Scientist: The target is a beta/gamma crystallin 'Greek key' domain-containing protein from Gnathostomata.

Target sequence: MPGQGKFLKSPQYFQGRSYECSSECPDLSSYFRRCNSIRVESGNWILYEHPNYRGHQYYLSRGEYPNFQQWMGYNDSIRSCRISPQHQGSFRMKIYEREDFRGQMMEFTEDCPNVYDRFRYHDIHSCHVLDGYWMFYEEPNYRGRQYYLRPGEYKRYTEWGAMHPKIGSFRRLHQF

Starting minibinder: MRERINTGGANGGNRIIFIVLTDANELAIIAYYERALRDPELARRLTDAERQYYRLLKRRRAAR

Predicted starting complex, target first:
């Protein structure tokens, strides 16, 4: 288990010029190129590495994120952002073994910390989000690359922004 | 200085603040990783993503 033995002083965070969004923005590139820190003052946000909601995706709730490791990022690039709506009500999602909603299907209404334990496959090739907002994770226990899913039909994994079908866990995005 | 990119919708407001990464921040981050890489215990804890970021920062500085 990795321990906390690091004695190096972290770089300064939250200092300097900043930019505020209060609604979605498809292209942040004209305002800044690189992001040091993020503060979410209200709402739940999905941040994207590239413009137009592409690349790595990061779900951030209210809080402070001093550096990209805190938002589970891979670098300092944030080029678009979107608001995850507050959802009151049920959560329902169907996952499928094959593309176009074929093969084995399983329905979920709660979080799944290990997909293989329930679904017996490490891959999800299509899914139908009927209610609520969900986050897919490549690894079990909500680790690894993240993919945000709104209600709708996803005929293949590329439709949630993935480059392969591996999903190890997923959970509901409920507000606080 | 905080600048507003856009205005929000109604009903409870949504607000996110992005703090820009400066050249001074980049230099500090590079120094941090270089110190970590000199210490075998700390170096083992660096993730692949952190190592890739360090290499990216070094490449950016060399290109300037």
């Amino acid at each position: 288990m990795p321990g906390q033995g690091k004695f190096l002083k972290s770089p300064q965070y939250f200092q300097g010029r900043s930019y505020e969004c209060s609604s979605e923005c498809p292209d942040l590139s004209s305002y800044f190129r690189r992001c040091n820190s993020i503060r979410v003052e209200s709402g739940n946000w999905i941040l994207y590495e590239h413009p137009n909601y592409r690349g790595h995706q990061y779900y951030l709730s209210r809080g402070e994120y001093p550096n990209f490791q805190q938002w589970m990022g891979y670098n300092d690039s944030i080029r678009s952002c979107r608001i995850s709506p507050q959802h009151q009500g049920s959560f329902r999602m169907k996952i499928y073994e094959r593309e176009d909603f074929r093969g084995q299907m399983m329905e979920f209404t709660e979080d799944c910390p290990n997909v293989y334990d329930r679904f017996r496959y490490h891959d999800i090739h299509s899914c139908h989000v009927l209610d609520g907002y969900w986050m897919f994770y490549e690894e079990p226990n909500y680790r690894g690359r993240q993919y945000y899913l709104r209600p709708g039909e996803y005929k293949r994994y590329t439709e949630w922004g993935a480059m392969h079908p591996k999903i190890g866990s997923f959970r509901r995005l409920h507000q606080f | 200085m905080r600048e507003r990119i856009n205005t929000g919708g109604a009903n409870g407001g949504n607000r996110i603040i992005f703090i820009v990464l400066t050249d001074a921040n980049e230099l500090a981050i590079i120094a941090y990783y270089e110190r970590a890489l000199r210490d075998p215990e700390l170096a083992r804890r660096l993730t692949d993503a952190e190592r890739q970021y360090y290499r990216l920062l070094k490449r950016r500085r060399a290109a300037r």

All structures and changes in binding discussed here are computed, not measured.

Is the binder with N14D+F18Y+E26Y predicted to hold the target as well as before?

Colleague: No, far less well, so the starting design stays. Originally, binder N14 lies against target W45 and I83, F18 sits among hydrophobic target residues including L28, F32 and L47, and E26 pairs with target R34. The variant has no reliable modelled placement. Burying a hydroxyl or charge could be costly, as could losing the salt bridge, but these effects cannot be separated.

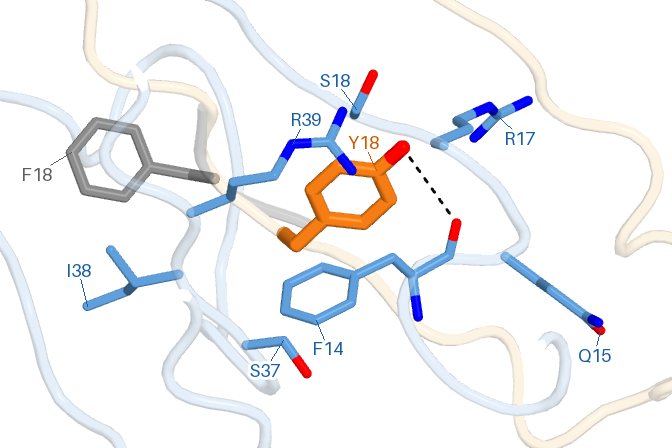
F18Y near target S37 and I38, with the old side chain gray, the new one orange and target residues blue. Only one of the repeated predictions is pictured each time, with dashes for its possible hydrogen bonds; a bond that most other predictions lack is treated as absent in the text.

Scientist: Is L21Q+L56F bad news for predicted binding?

Colleague: No, it's good news, and this becomes the best design so far. Binder loop residue L21 rested against target R34, C35, N36 and D76; glutamine instead hydrogen-bonds to the backbone of target Y13. In the binder's third helix, L56 had no lasting contact, whereas phenylalanine reaches target F68, N75 and D76. Either substitution could contribute.

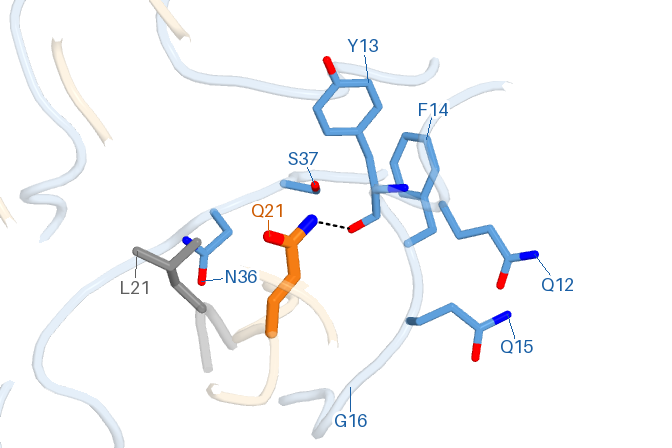
L21Q beside target Y13 and N36.

Scientist: Compare R4F+R15G with the best design so far: which is expected to bind more tightly?

Colleague: The best design so far, which stays. Both binder arginines sit in strands and form salt bridges, R4 with target E20 and R15 with target E20 and E41. F4 finds no stable partner, and G15 keeps only backbone hydrogen bonds. This acidic patch probably prefers positive neighbours.

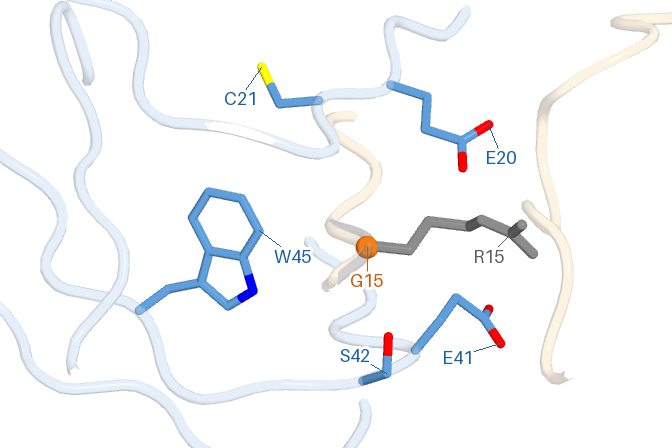
R15G near target E20, E41 and S42.

Scientist: Does the modelled grip hold up with I16V+I17L+I29T?

Colleague: Yes, it improves, and all three are carried forward. In the binder's second strand, V16 keeps target C21, V40 and W45 but gives up I38 and L47. L17 trades side-chain contact with target E41 for S18 and R39. In the first helix, T29 keeps target P11 but loses Y13. Backbone pairing survives, though the contacts don't readily explain the gain.

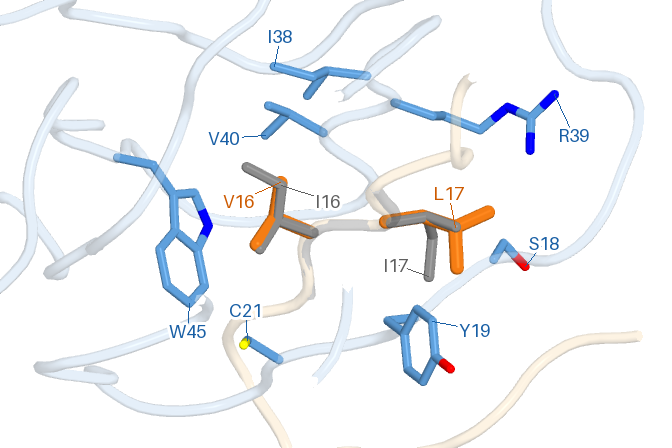
I16V and I17L among target S18, C21, R39, V40 and W45.

Scientist: Does R15N hurt predicted binding?

Colleague: Yes, badly, so it is dropped. The binder's asparagine keeps the backbone bonds and hydrogen-bonds to target E20 and E41, but loses arginine's salt bridge with E41. Binder N6 also loses contacts along target C21 to S23. Neutral hydrogen bonds apparently cannot replace the long, charged side chain.

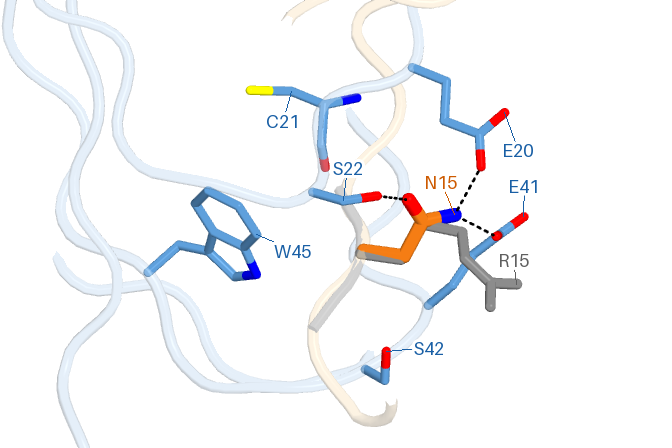
R15N beside target E20 and E41.

Scientist: Which should bind more tightly, Y32F+Q52M or the best design so far?

Colleague: Neither; they look equivalent in the predictions, so nothing changes. Either ring at binder position 32 covers target L8 through P11, suggesting the hydroxyl is dispensable. In the third helix, M52 loses glutamine's hydrogen bond to target Q69 and only grazes it, at no evident net cost.

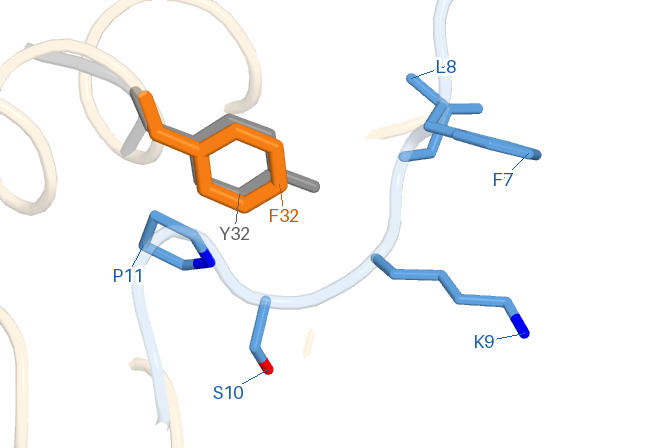
Y32F along target L8, K9, S10 and P11.

Scientist: Is the N25Q variant expected to hold on as well as the best design so far?

Colleague: Yes, and even better, so it takes over. In the binder's first helix, N25 leaned on target Q12, whereas Q25 hydrogen-bonds to the backbone of target Q15. The extra methylene plausibly brings the amide within reach, although contacts shift elsewhere too.

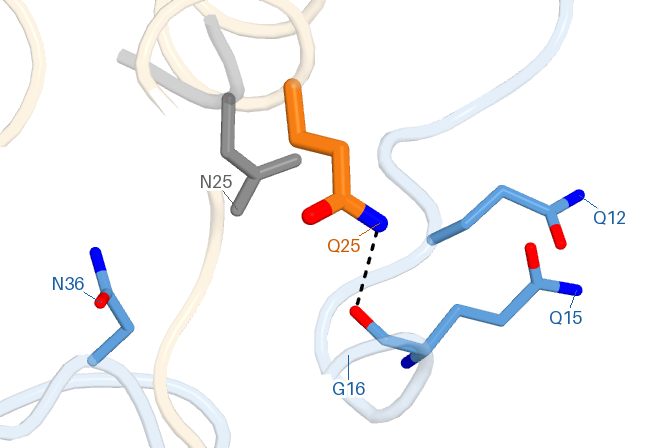
N25Q near target Q12 and Q15.

Scientist: Is I19T+Y32W bad news for modelled binding?

Colleague: Yes, and both are discarded. In the binder's second strand, I19 touches target F14, G16, S37 and I38. Threonine adds a hydrogen bond to target S18 but loses I38. Binder W32 covers the same target stretch as tyrosine. Reduced hydrophobic packing at 19 may be responsible, but the bulkier tryptophan could be too.

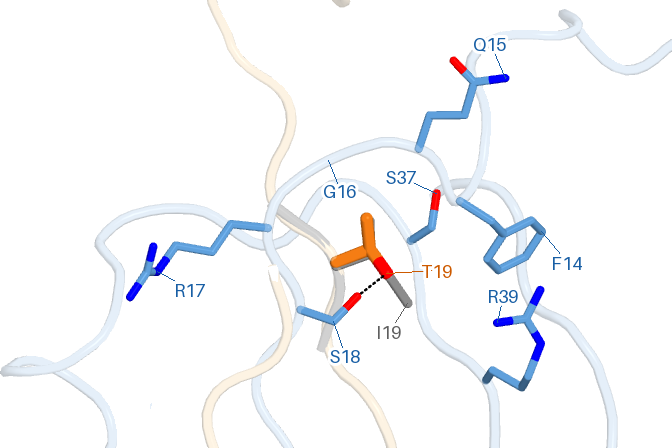
I19T near target F14, G16, S18 and S37.

Scientist: Between F56L and the best design so far, which has the stronger predicted binding?

Colleague: The best design so far, by a wide margin, so F56 stays. Leucine loses target F68 and only brushes N75 and D76, while binder Q21 loses hydrogen bonds to the target backbone. This reversal isolates position 56, suggesting that the ring's reach helps anchor the third helix.

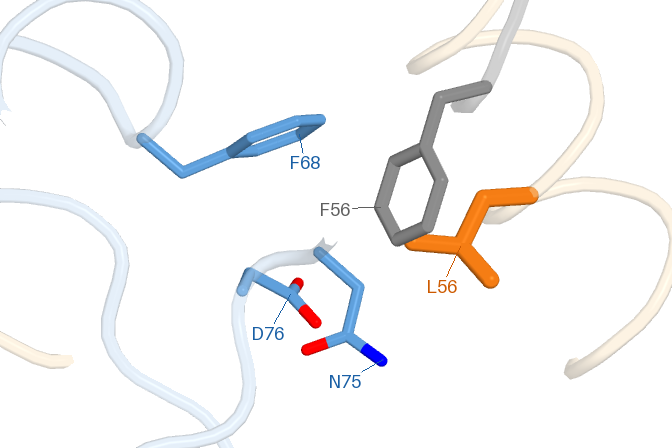
F56L facing target F68, N75 and D76.

Scientist: With E3V+A10S, does the binder hold on as well in the predictions?

Colleague: Yes, about as well, and the best design so far is retained. In the binder's first strand, valine preserves glutamate's backbone pairing with target S18 and E20 and its contact with Y19, while adding R17. The backbone probably matters most here. Binder loop position 10 makes no persistent contact as either residue.

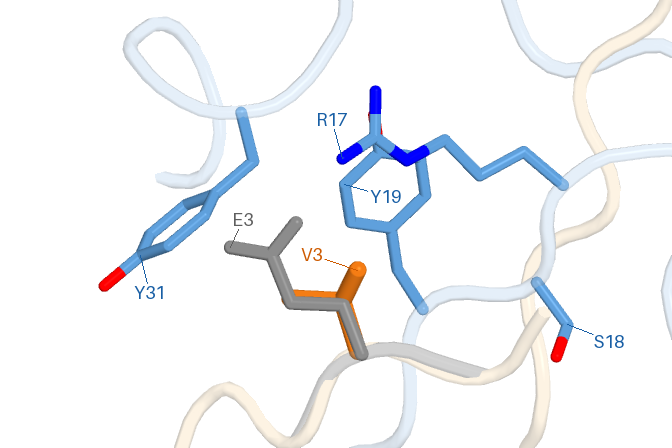
E3V beside target R17, S18 and Y19.

Scientist: Would A10S+I19T+Y33F be expected to harm binding?

Colleague: Yes, severely, so none is kept. Binder S10 stays clear of the target, and T19 again swaps target I38 for a hydrogen bond to S18. In the first helix, Y33 rested on target P11 and hydrogen-bonded to Y13; phenylalanine lacks the hydroxyl and scarcely meets either. Since A10S was tolerated alongside E3V, suspicion falls on the other two.

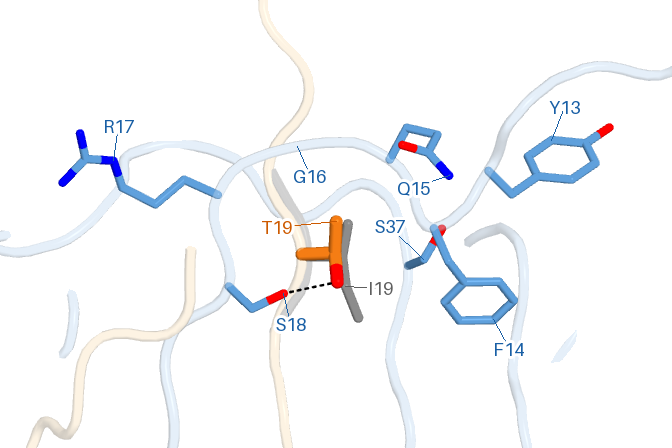
I19T with target F14, S18 and S37.

Scientist: How does N6H+E26Q+Y53A compare with the best design so far?

Colleague: Its predicted binding is far weaker, and it is set aside. Binder loop residue N6 hydrogen-bonded along target S22 to E24; histidine keeps bonds there and adds contact with C25 and Y31. Binder Q26 loses the salt bridge to target R34 and the hydrogen bond to N36. Binder A53, in the third helix, keeps target N67 but loses Y13 and F68. Those losses seem likelier causes, though none is isolated.

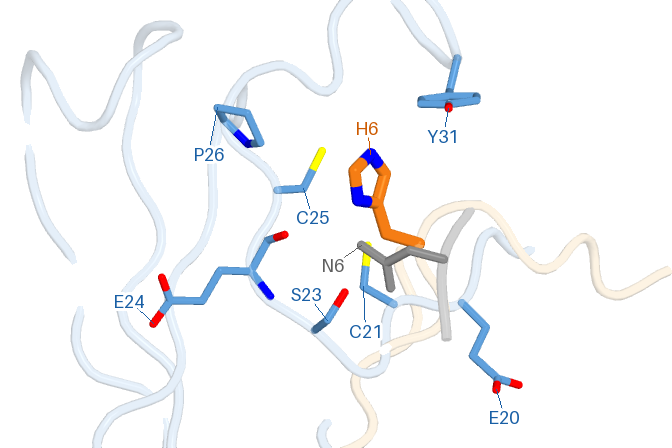
N6H near target S23, E24, C25 and Y31.

Scientist: Does the predicted hold survive E3I+I19T+D23P?

Colleague: No, it weakens greatly, so these are left behind. Binder I3 makes the same contacts valine did, and T19 again loses target I38. P23 removes aspartate's salt bridge to target R34 and might disturb the binder's first helix. Every design with I19T has fared worse, but always with other substitutions present.

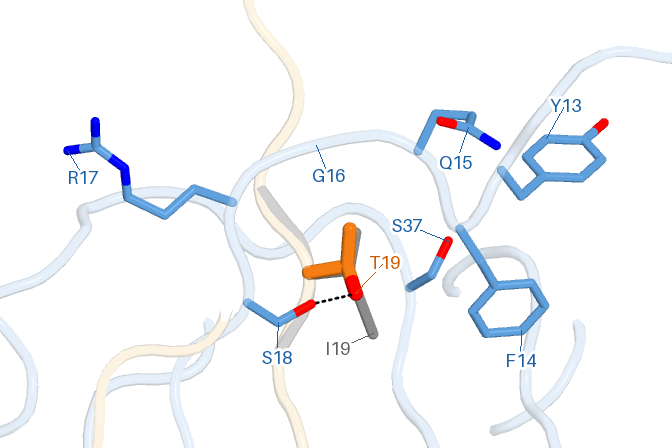
I19T beside target F14, G16 and S18.

Scientist: Is F18I+E26D bad news for computed affinity?

Colleague: Yes, very, and neither is adopted. From the binder's second strand, F18 reaches target C21, L28, F32, C35, I38, L47, I78 and C81. Isoleucine touches only F32 and C35, probably leaving the pocket underfilled. Binder D26 still pairs with target R34 but loses the hydrogen bond to N36, which may add to the cost.

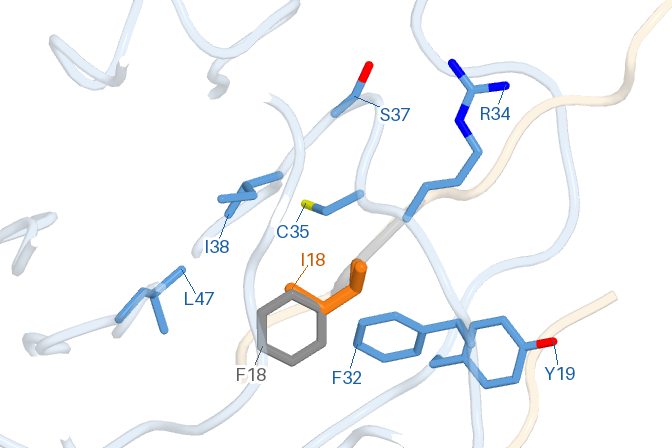
F18I among target F32, C35, I38 and L47.

Scientist: Which is modelled to bind more tightly, Y53E or the best design so far?

Colleague: The best design so far, by a long way, so it remains. Binder Y53 lies against target Y13, N67 and F68. Glutamate hydrogen-bonds to Y13 and N67 but, like alanine, loses F68. This partly aromatic surface seems to reward a ring more than extra hydrogen bonds.

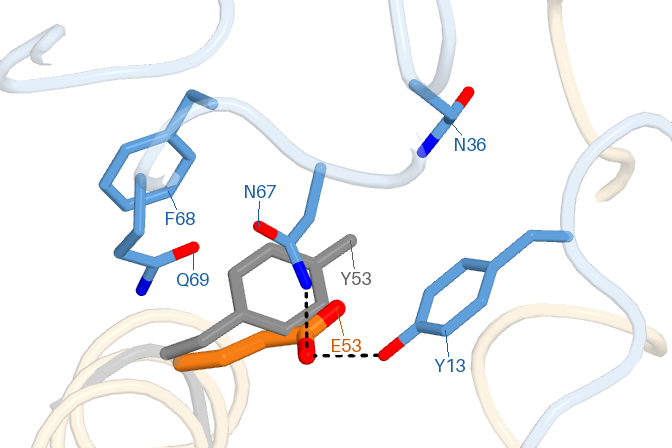
Y53E near target Y13, N67 and F68.

Scientist: Is V20D+Q52Y predicted to hold the target as well as before?

Colleague: No, much less well, so it is not kept. Binder strand residue V20 nestles against target Y19 and F32; aspartate abandons both for a salt bridge with R34. Binder Y52 exchanges the hydrogen bond to target Q69 for contacts with F68 and the Y74 backbone. Putting charge at a hydrophobic site is a plausible cause, but tyrosine may share the blame.

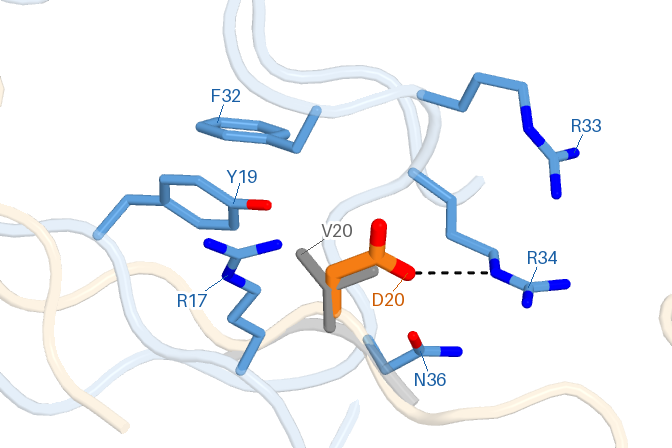
V20D near target Y19, F32 and R34.

Scientist: Which design is best overall?

Colleague: The one carrying I16V+I17L+L21Q+N25Q+I29T+L56F. It is predicted to bind far better than the start, with a confidently modelled interface.

Final sequence: MRERINTGGANGGNRVLFIVQTDAQELATIAYYERALRDPELARRLTDAERQYYRFLKRRRAAR

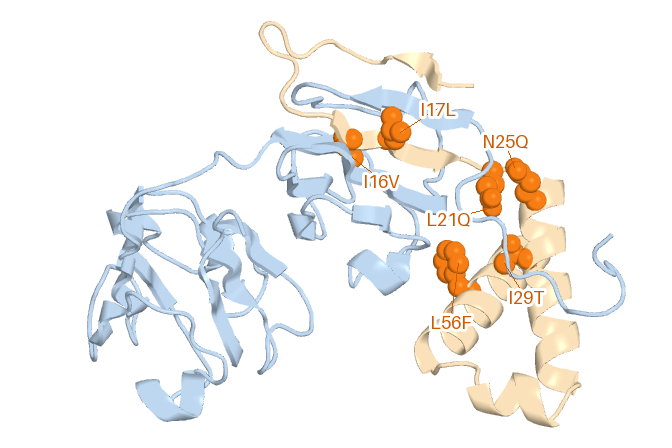
The final complex, with the target pale blue, the binder pale orange and side chains that differ from the start as orange spheres.

Scientist: What does this target want from a binder?

Colleague: The predictions favor backbone pairing between the binder's strands and the target's, supported by hydrophobic side chains: V16, L17, I19, V20 and especially the pocket-filling F18. Single substitutions give the clearest evidence, favoring binder R15 beside target E41, Q25 reaching the target Q15 backbone, and aromatic Y53 and F56 against target F68.

Combined substitutions more tentatively favor binder Q21 for backbone hydrogen bonds, Y33 beside target Y13, and acidic D23 and E26 near target R34. Binder positions 3 and 10 look tolerant, and 32 accepts tyrosine or phenylalanine. The predictions argue against shrinking the aromatic anchors, removing those salt bridges, or trading hydrophobic packing for polar contacts at 19, 20 and 53.